User: How can a small helical binder cover a patch of exposed aromatic side chains while accommodating the charged and polar groups around it? My target is an AraC effector-binding domain-containing protein from the Bacteroidota/Chlorobiota group.

Target sequence: MDTKIIHEPLEISIYGFSGVALNKDYVGTAFRLMDKMWGIVKSQNIADEGVNIWIYEPDEQVFAGVKLKDVPPQDSGLEFKKIIINRYAYYKHTGPYNMIPQAGSKMKKEIAEQGYNISSPYIEIYGHSTPDPAKSETELLMALKE

Starting minibinder: MSESLREAYERAKEGEIEAALEILIKIYKSAKSEEKKYLLEQFIFAVQYGHPEAIYRMLKELLSIEE

Modelled complex:
């Protein structure tokens, strides 16, 4: 199976914006939050690591953020989000982002086949994009019930 | 320049994602301004996702800085 089960805790600390995906428009909501976040990061010249992270939680909650090199100015307007998960499924998707839904469906099947149950959050880590989207890498993380 | 951006948009809108990306990657490699490069990265990101609203929004932002 391509989906790995990771039994070591993961901590993610990012800055960005939260929102509710009205009408279950998760991707559109994540884009708008991400665009708002990047507007601030660039206009205030905040040092970032260039890694977009989208987090999905129950009740249509979405967070779109980025890892920063330093704590941003307190008045920047950026929200802080810290996620700690103790056990998760992991899959690295290589290629165009429009294939991520298929990778997610495969992950869910492989998680069930390995005898685990999916929890929250679901996390998408958009690593350093290259100019060649076929070489883009996206890490998909699904928290697992203990 | 803006003709190439609009062509990439039209290809993406019709579901021709790889064709759209080929156009955008060429524009990205020749871009000199950090602002243009950054917006192109966001446009490429939206096209890779295939999200119509985000794709259109990024086209408009890129066209606004080419003048």
């Amino acid at each position: 199976m391509d989906t790995k089960i990771i039994h070591e805790p993961l901590e993610i600390s990012i800055y960005g914006f939260s929102g509710v995906a009205l009408n279950k428009d998760y991707v559109g909501t994540a884009f708008r939050l991400m665009d708002k976040m990047w507007g601030i990061v660039k206009s205030q010249n905040i040092a970032d690591e260039g890694v977009n992270i989208w987090i999905y939680e129950p009740d249509e909650q979405v967070f779109a953020g980025v890892k920063l090199k330093d704590v941003p100015p307190q008045d920047s307007g950026l929200e802080f989000k810290k996620i700690i998960i103790n056990r998760y499924a992991y899959y690295k998707h290589t290629g165009p982002y429009n294939m991520i839904p298929q990778a997610g469906s495969k992950m869910k099947k492989e998680i069930a086949e390995q005898g685990y149950n999916i929890s929250s959050p679901y996390i998408e880590i958009y690593g350093h994009s290259t100019p060649d989207p076929a070489k883009s890498e996206t890490e998909l993380l699904m928290a697992l019930k203990e | 320049m803006s003709e190439s951006l609009r062509e990439a948009y039209e290809r993406a809108k019709e579901g021709e994602i790889e064709a759209a990306l080929e156009i955008l990657i060429k524009i990205y490699k020749s871009a000199k301004s950090e602002e243009k490069k950054y917006l192109l990265e966001q446009f490429i990101f939206a096209v890779q996702y295939g999200h119509p609203e985000a794709i259109y929004r990024m086209l408009k932002e890129l066209l606004s800085i080419e003048e």

Advisor: Every structure and binding effect here is a computer prediction, with nothing measured. The target's aromatic patch comprises F31, W54, Y97 and Y126, and the binder's third helix lays F45 and Y49 against it. Around it, the target presents charged D25, R32, D35 and K42, and a loop running through S129, T130 and P131.

User: What does Y28F do, in the binder's second helix?

Advisor: Predicted affinity decreases. Y28 has no steady target contact, yet removing its hydroxyl leaves the binder without a reliable pose. The contacts don't explain this, and the starting design remains the running best.

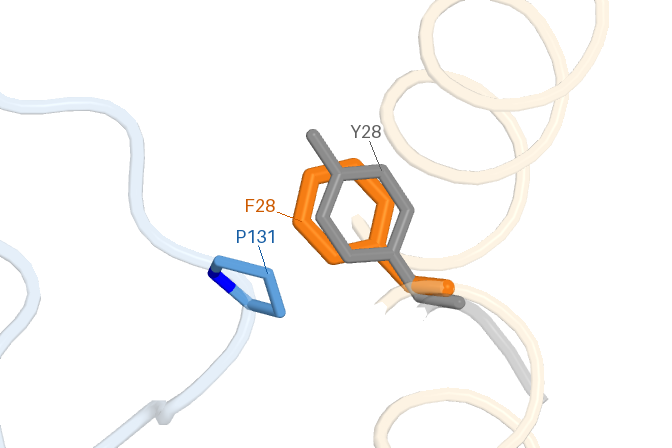
Y28F near target P131, with the old side chain gray, the new one orange and target residues blue. Throughout, dashed lines are the polar contacts of just the one model drawn; the description keeps to bonds found in a majority of the models.

User: And A54M, in the fourth helix?

Advisor: The score is essentially unchanged. Alanine touches target F31, while methionine also reaches G28 and R32. However, binder Y49 and H51 lose contact with F31, so the gains may be offset. Alanine stays.

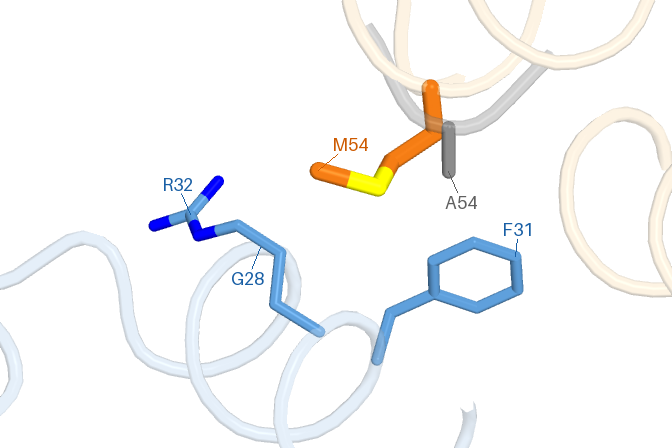
A54M with target G28, F31 and R32.

User: What about F45M, on the aromatic patch?

Advisor: It is predicted to bind far better and becomes the running best. Both side chains touch target F31, M34, W54, Y97 and Y126, so the difference may lie in fit: a flexible, unbranched methionine can adapt to surrounding rings more easily than a rigid phenyl group. Binder H51 also gains a hydrogen bond to target D25.

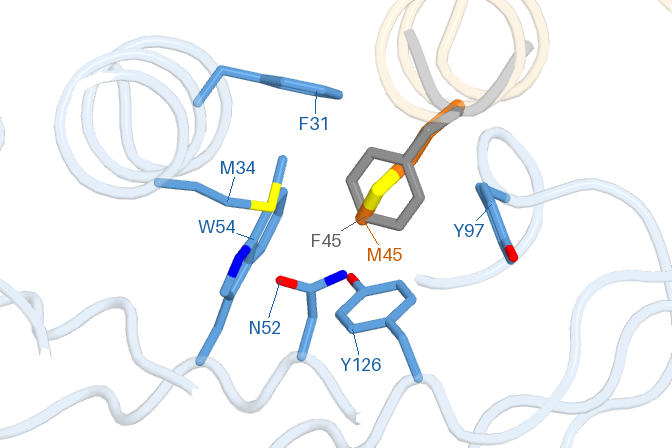
F45M among target F31, M34, W54, Y97 and Y126.

User: How does Y49S fare?

Advisor: Predicted affinity falls sharply. In the running best, tyrosine rests against target V27, F31, W54, Y97 and Y126 and hydrogen-bonds to E124 and Y126. Serine keeps a hydroxyl but is probably too short to fill that space, and the variant has no dependable pose.

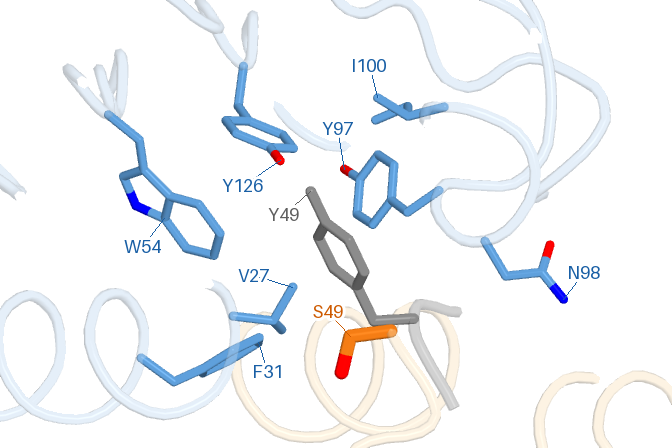
Y49S with target V27, F31, W54, Y97 and Y126.

User: And Y49K?

Advisor: This variant is far inferior by the score. Lysine still contacts target V27 and Y97 and hydrogen-bonds to Y126, but gives up tyrosine's packing against F31 and W54 and its bond to E124. In this setting it seems to cover too little of the patch, so tyrosine stays.

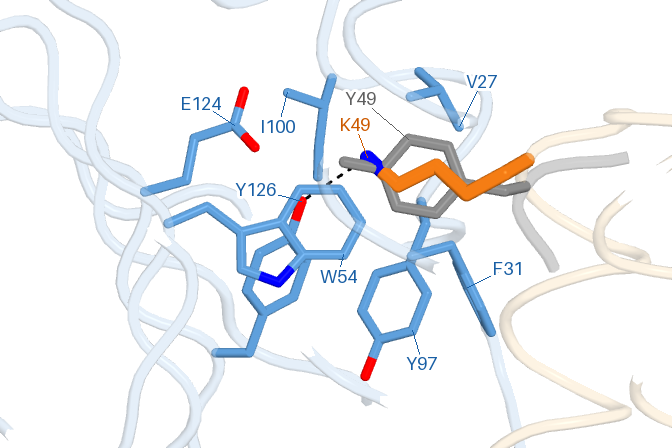
Y49K with target V27, F31, W54, Y97, E124 and Y126.

User: What happens with I25Q, E41H and H51K together?

Advisor: The variant is predicted to bind much worse, and its placement is uncertain. Beforehand, binder I25 touches target P131, E41 has no steady partner, and H51 sits against V27 and G28, hydrogen-bonding to D25 and the G28 backbone. Losing that histidine could matter, but the three effects cannot be separated.

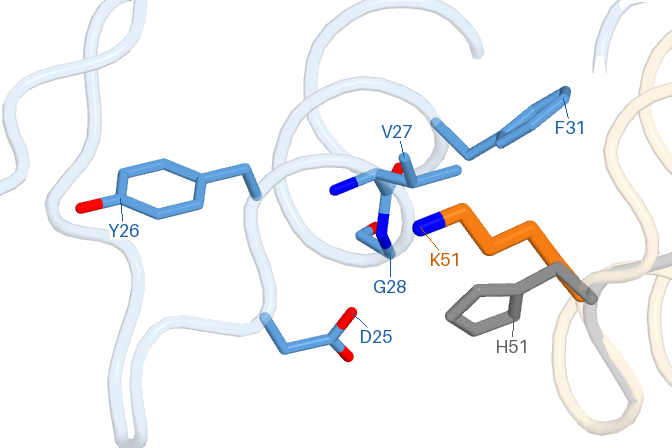
H51K, overlaid on the earlier design's pose, with target D25, V27, G28 and F31.

User: And I25V with M45R and Q48K?

Advisor: Predicted affinity drops steeply, and no convincing pose emerges. Valine shortens the side chain that meets target P131, and lysine replaces a glutamine lying against Y97 and P133. Arginine puts a charge where methionine sits among aromatic rings, which is plausibly costly, though that mutation is not tested alone.

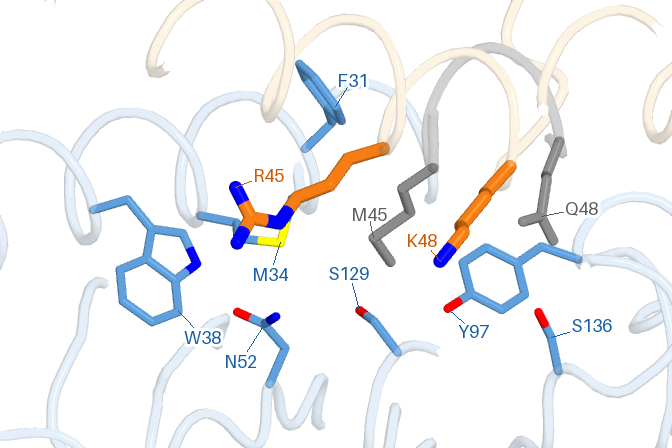
Q48K and M45R with target F31, M34, W38, Y97 and S129.

User: Binder E61 lies near target D35. What does E61L do?

Advisor: It is inferior by the score and is set aside. Leucine removes a like-charge pairing but only grazes D35. The contacts offer no clear reason for the loss, although a hydrophobic group is a poor partner for a carboxylate.

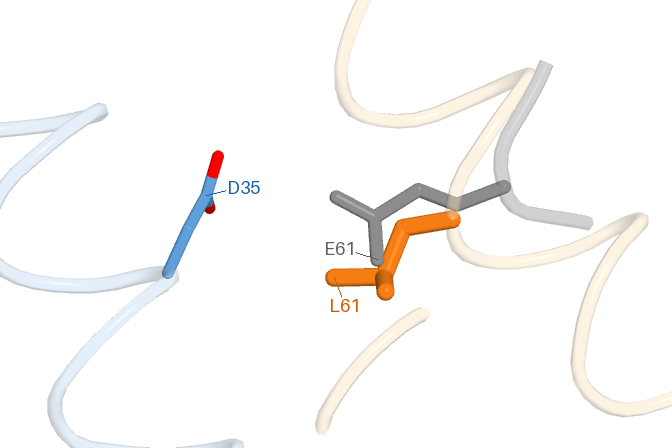
E61L beside target D35.

User: How about Y38R, E41H and I44M, all in the third helix?

Advisor: Predicted affinity increases, and all three join F45M in the running best. Where glutamate had no steady contact, H41 nestles against target Y97 and S129 and hydrogen-bonds to Y97 and the T130 backbone. R38 keeps tyrosine's contact with target W38 but brings a like charge near K42. M44 brushes P131, whereas isoleucine had no regular partner. Histidine's compact, polar ring looks well suited here, but the gain belongs to the set.

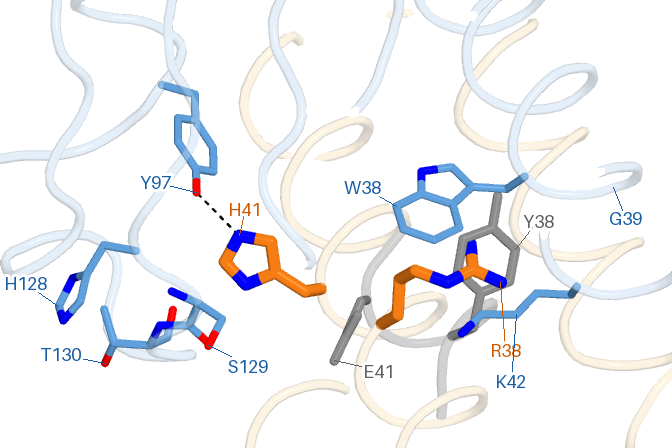
Y38R and E41H with target W38, K42, Y97, S129 and T130.

User: What does Y49K do in this background?

Advisor: It is predicted to bind better and enters the running best. Tyrosine here already lacks its F31 and E124 contacts, and lysine matches what remains: packing against target V27, W54 and Y97 and a hydrogen bond to Y126. Meanwhile, binder Y28 gains contacts with S129 and T130. The reversal suggests that lysine's long chain and polar tip suit this position only when neighboring mutations seat the helix appropriately.

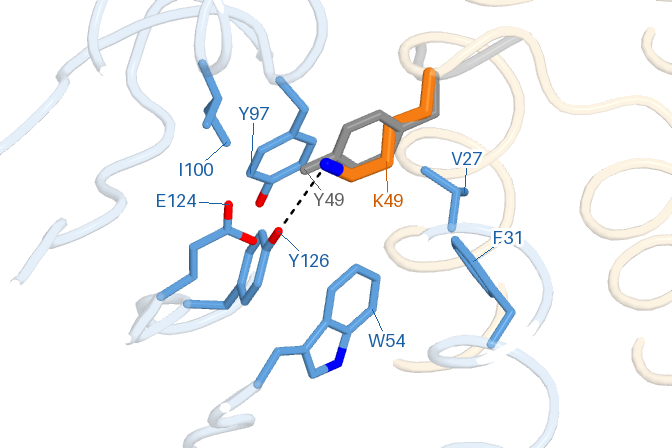
Y49K with target V27, W54, Y97 and Y126.

User: And Q42F, H51K and P52I together?

Advisor: The variant is predicted to bind far worse. The binder shifts, and position 42 trades target M34 for P131. K51 holds none of histidine's contacts with D25, V27 and G28, while I52, replacing a proline with no steady contact, only skims D35. The shift may be disrupting several anchors at once.

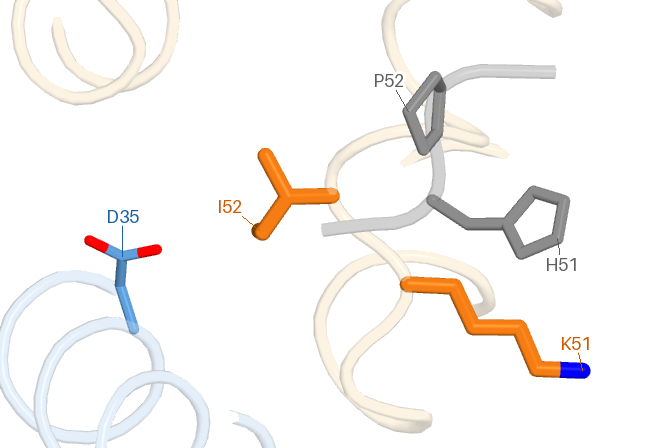
H51K and P52I with target D35, showing the old binder overlaid on the new pose.

User: What about Y28R, K29S and K49I?

Advisor: Together they are markedly inferior by the score. R28 keeps the hydrogen bond to target S129 but loses tyrosine's packing along S129 to P131, and S29 loses lysine's contact with P131. I49 touches only V27, giving up W54, Y97 and the bond to Y126. Both the loop and the patch lose coverage, which probably explains the result.

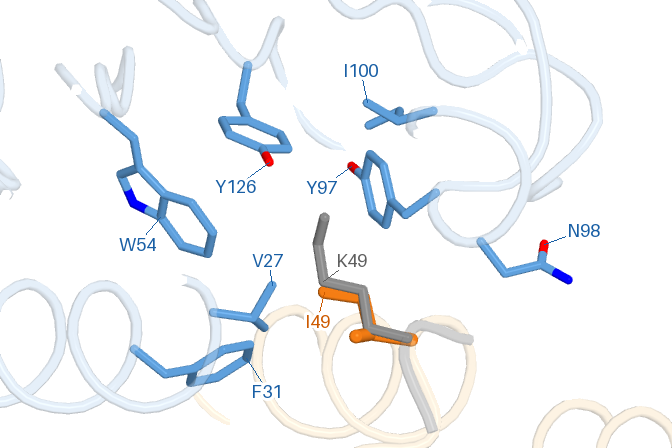
K49I with target V27, W54, Y97 and Y126.

User: What does Q42F do alone?

Advisor: Predicted affinity decreases greatly. Glutamine lies against target M34, whereas with phenylalanine the binder cannot be placed reliably. The ring may be too bulky here. This mutation alone could account for the loss when it accompanies H51K and P52I.

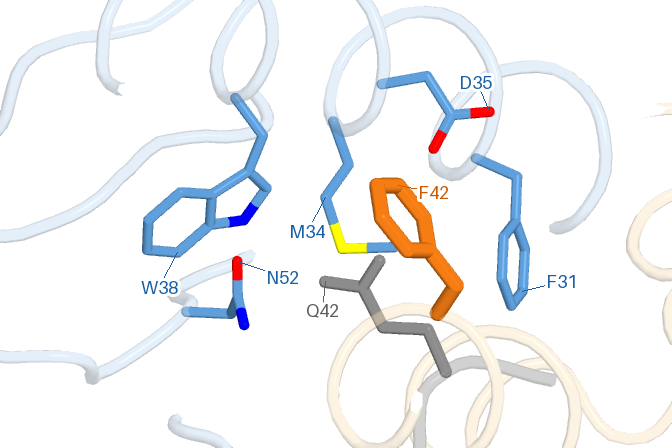
Q42F, overlaid on the earlier design's pose, with target F31, M34, D35 and W38.

User: And R6K, I25Q and K29I?

Advisor: Predicted binding stays about level, so none is kept. Binder position 6 has no steady target contact either way. Q25 preserves isoleucine's contacts with target P131 and P133 and adds a hydrogen bond to the P131 backbone, while I29 touches P131 as lysine does.

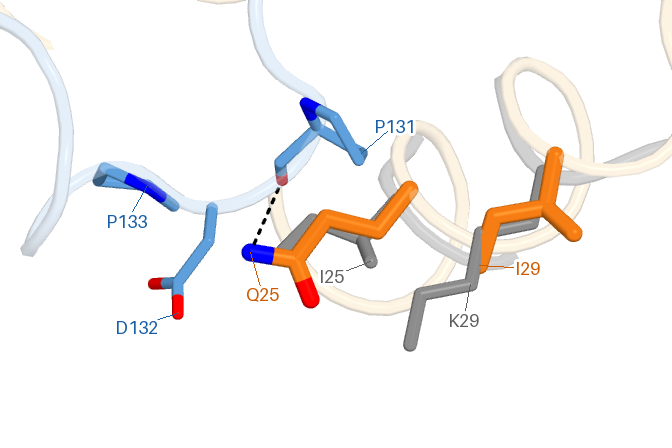
I25Q and K29I with target P131, D132 and P133.

User: How does Y28F fare in the running best?

Advisor: It makes no appreciable difference to the score, and tyrosine stays. Phenylalanine loses the hydrogen bond to target S129 and the T130 contact, but still rests against S129 and P131. The hydroxyl appears dispensable here, unlike in the starting design.

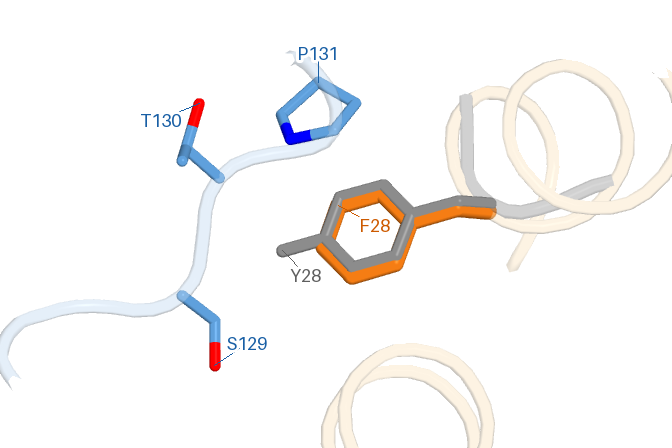
Y28F with target S129, T130 and P131.

User: And I25Q by itself?

Advisor: Predicted affinity holds roughly steady, so isoleucine is retained. Glutamine keeps the contact with target P131 and hydrogen-bonds to its backbone, but loses P133, which binder M44 now touches. This edge seems to accept either a polar or a nonpolar side chain.

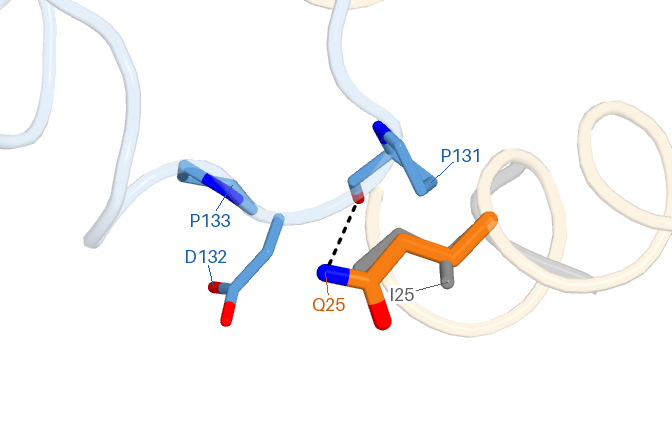
I25Q with target P131, D132 and P133.

User: Which design is best overall?

Advisor: The one carrying Y38R, E41H, I44M, F45M and Y49K. It is predicted to bind far better than the start, and its interface is modelled with confidence.

Final sequence: MSESLREAYERAKEGEIEAALEILIKIYKSAKSEEKKRLLHQFMMAVQKGHPEAIYRMLKELLSIEE

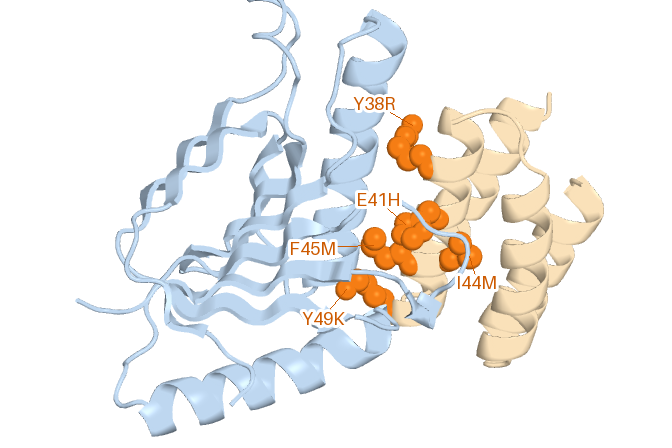
The final complex, with the target pale blue, the binder pale orange and side chains that differ from the start as orange spheres.

User: So what does this target want from a binder?

Advisor: The predictions favor long, flexible side chains on the aromatic patch. Methionine at binder position 45 is the clearest single gain. Position 49 needs enough reach to meet target W54 and Y97 and hydrogen-bond to Y126, with tyrosine preferred before the changes at 38, 41 and 44 and lysine afterward.

Around that core, the favored design uses binder H41 to bridge target Y97 and T130, H51 to engage D25 and G28, and a ring at 28 to cover S129 and P131. Binder E53 and R57 form salt bridges with target R32 and D35. Positions 25, 29 and 54 appear more forgiving.

The predictions argue against serine at 49, phenylalanine at 42 and leucine at 61. Arginine at 45, isoleucine at 49 and lysine at 51 are also suspect, though they appear only alongside other mutations. Avoid assuming that an added contact or a removed charge clash will help, and reassess a mutation when its neighbors change.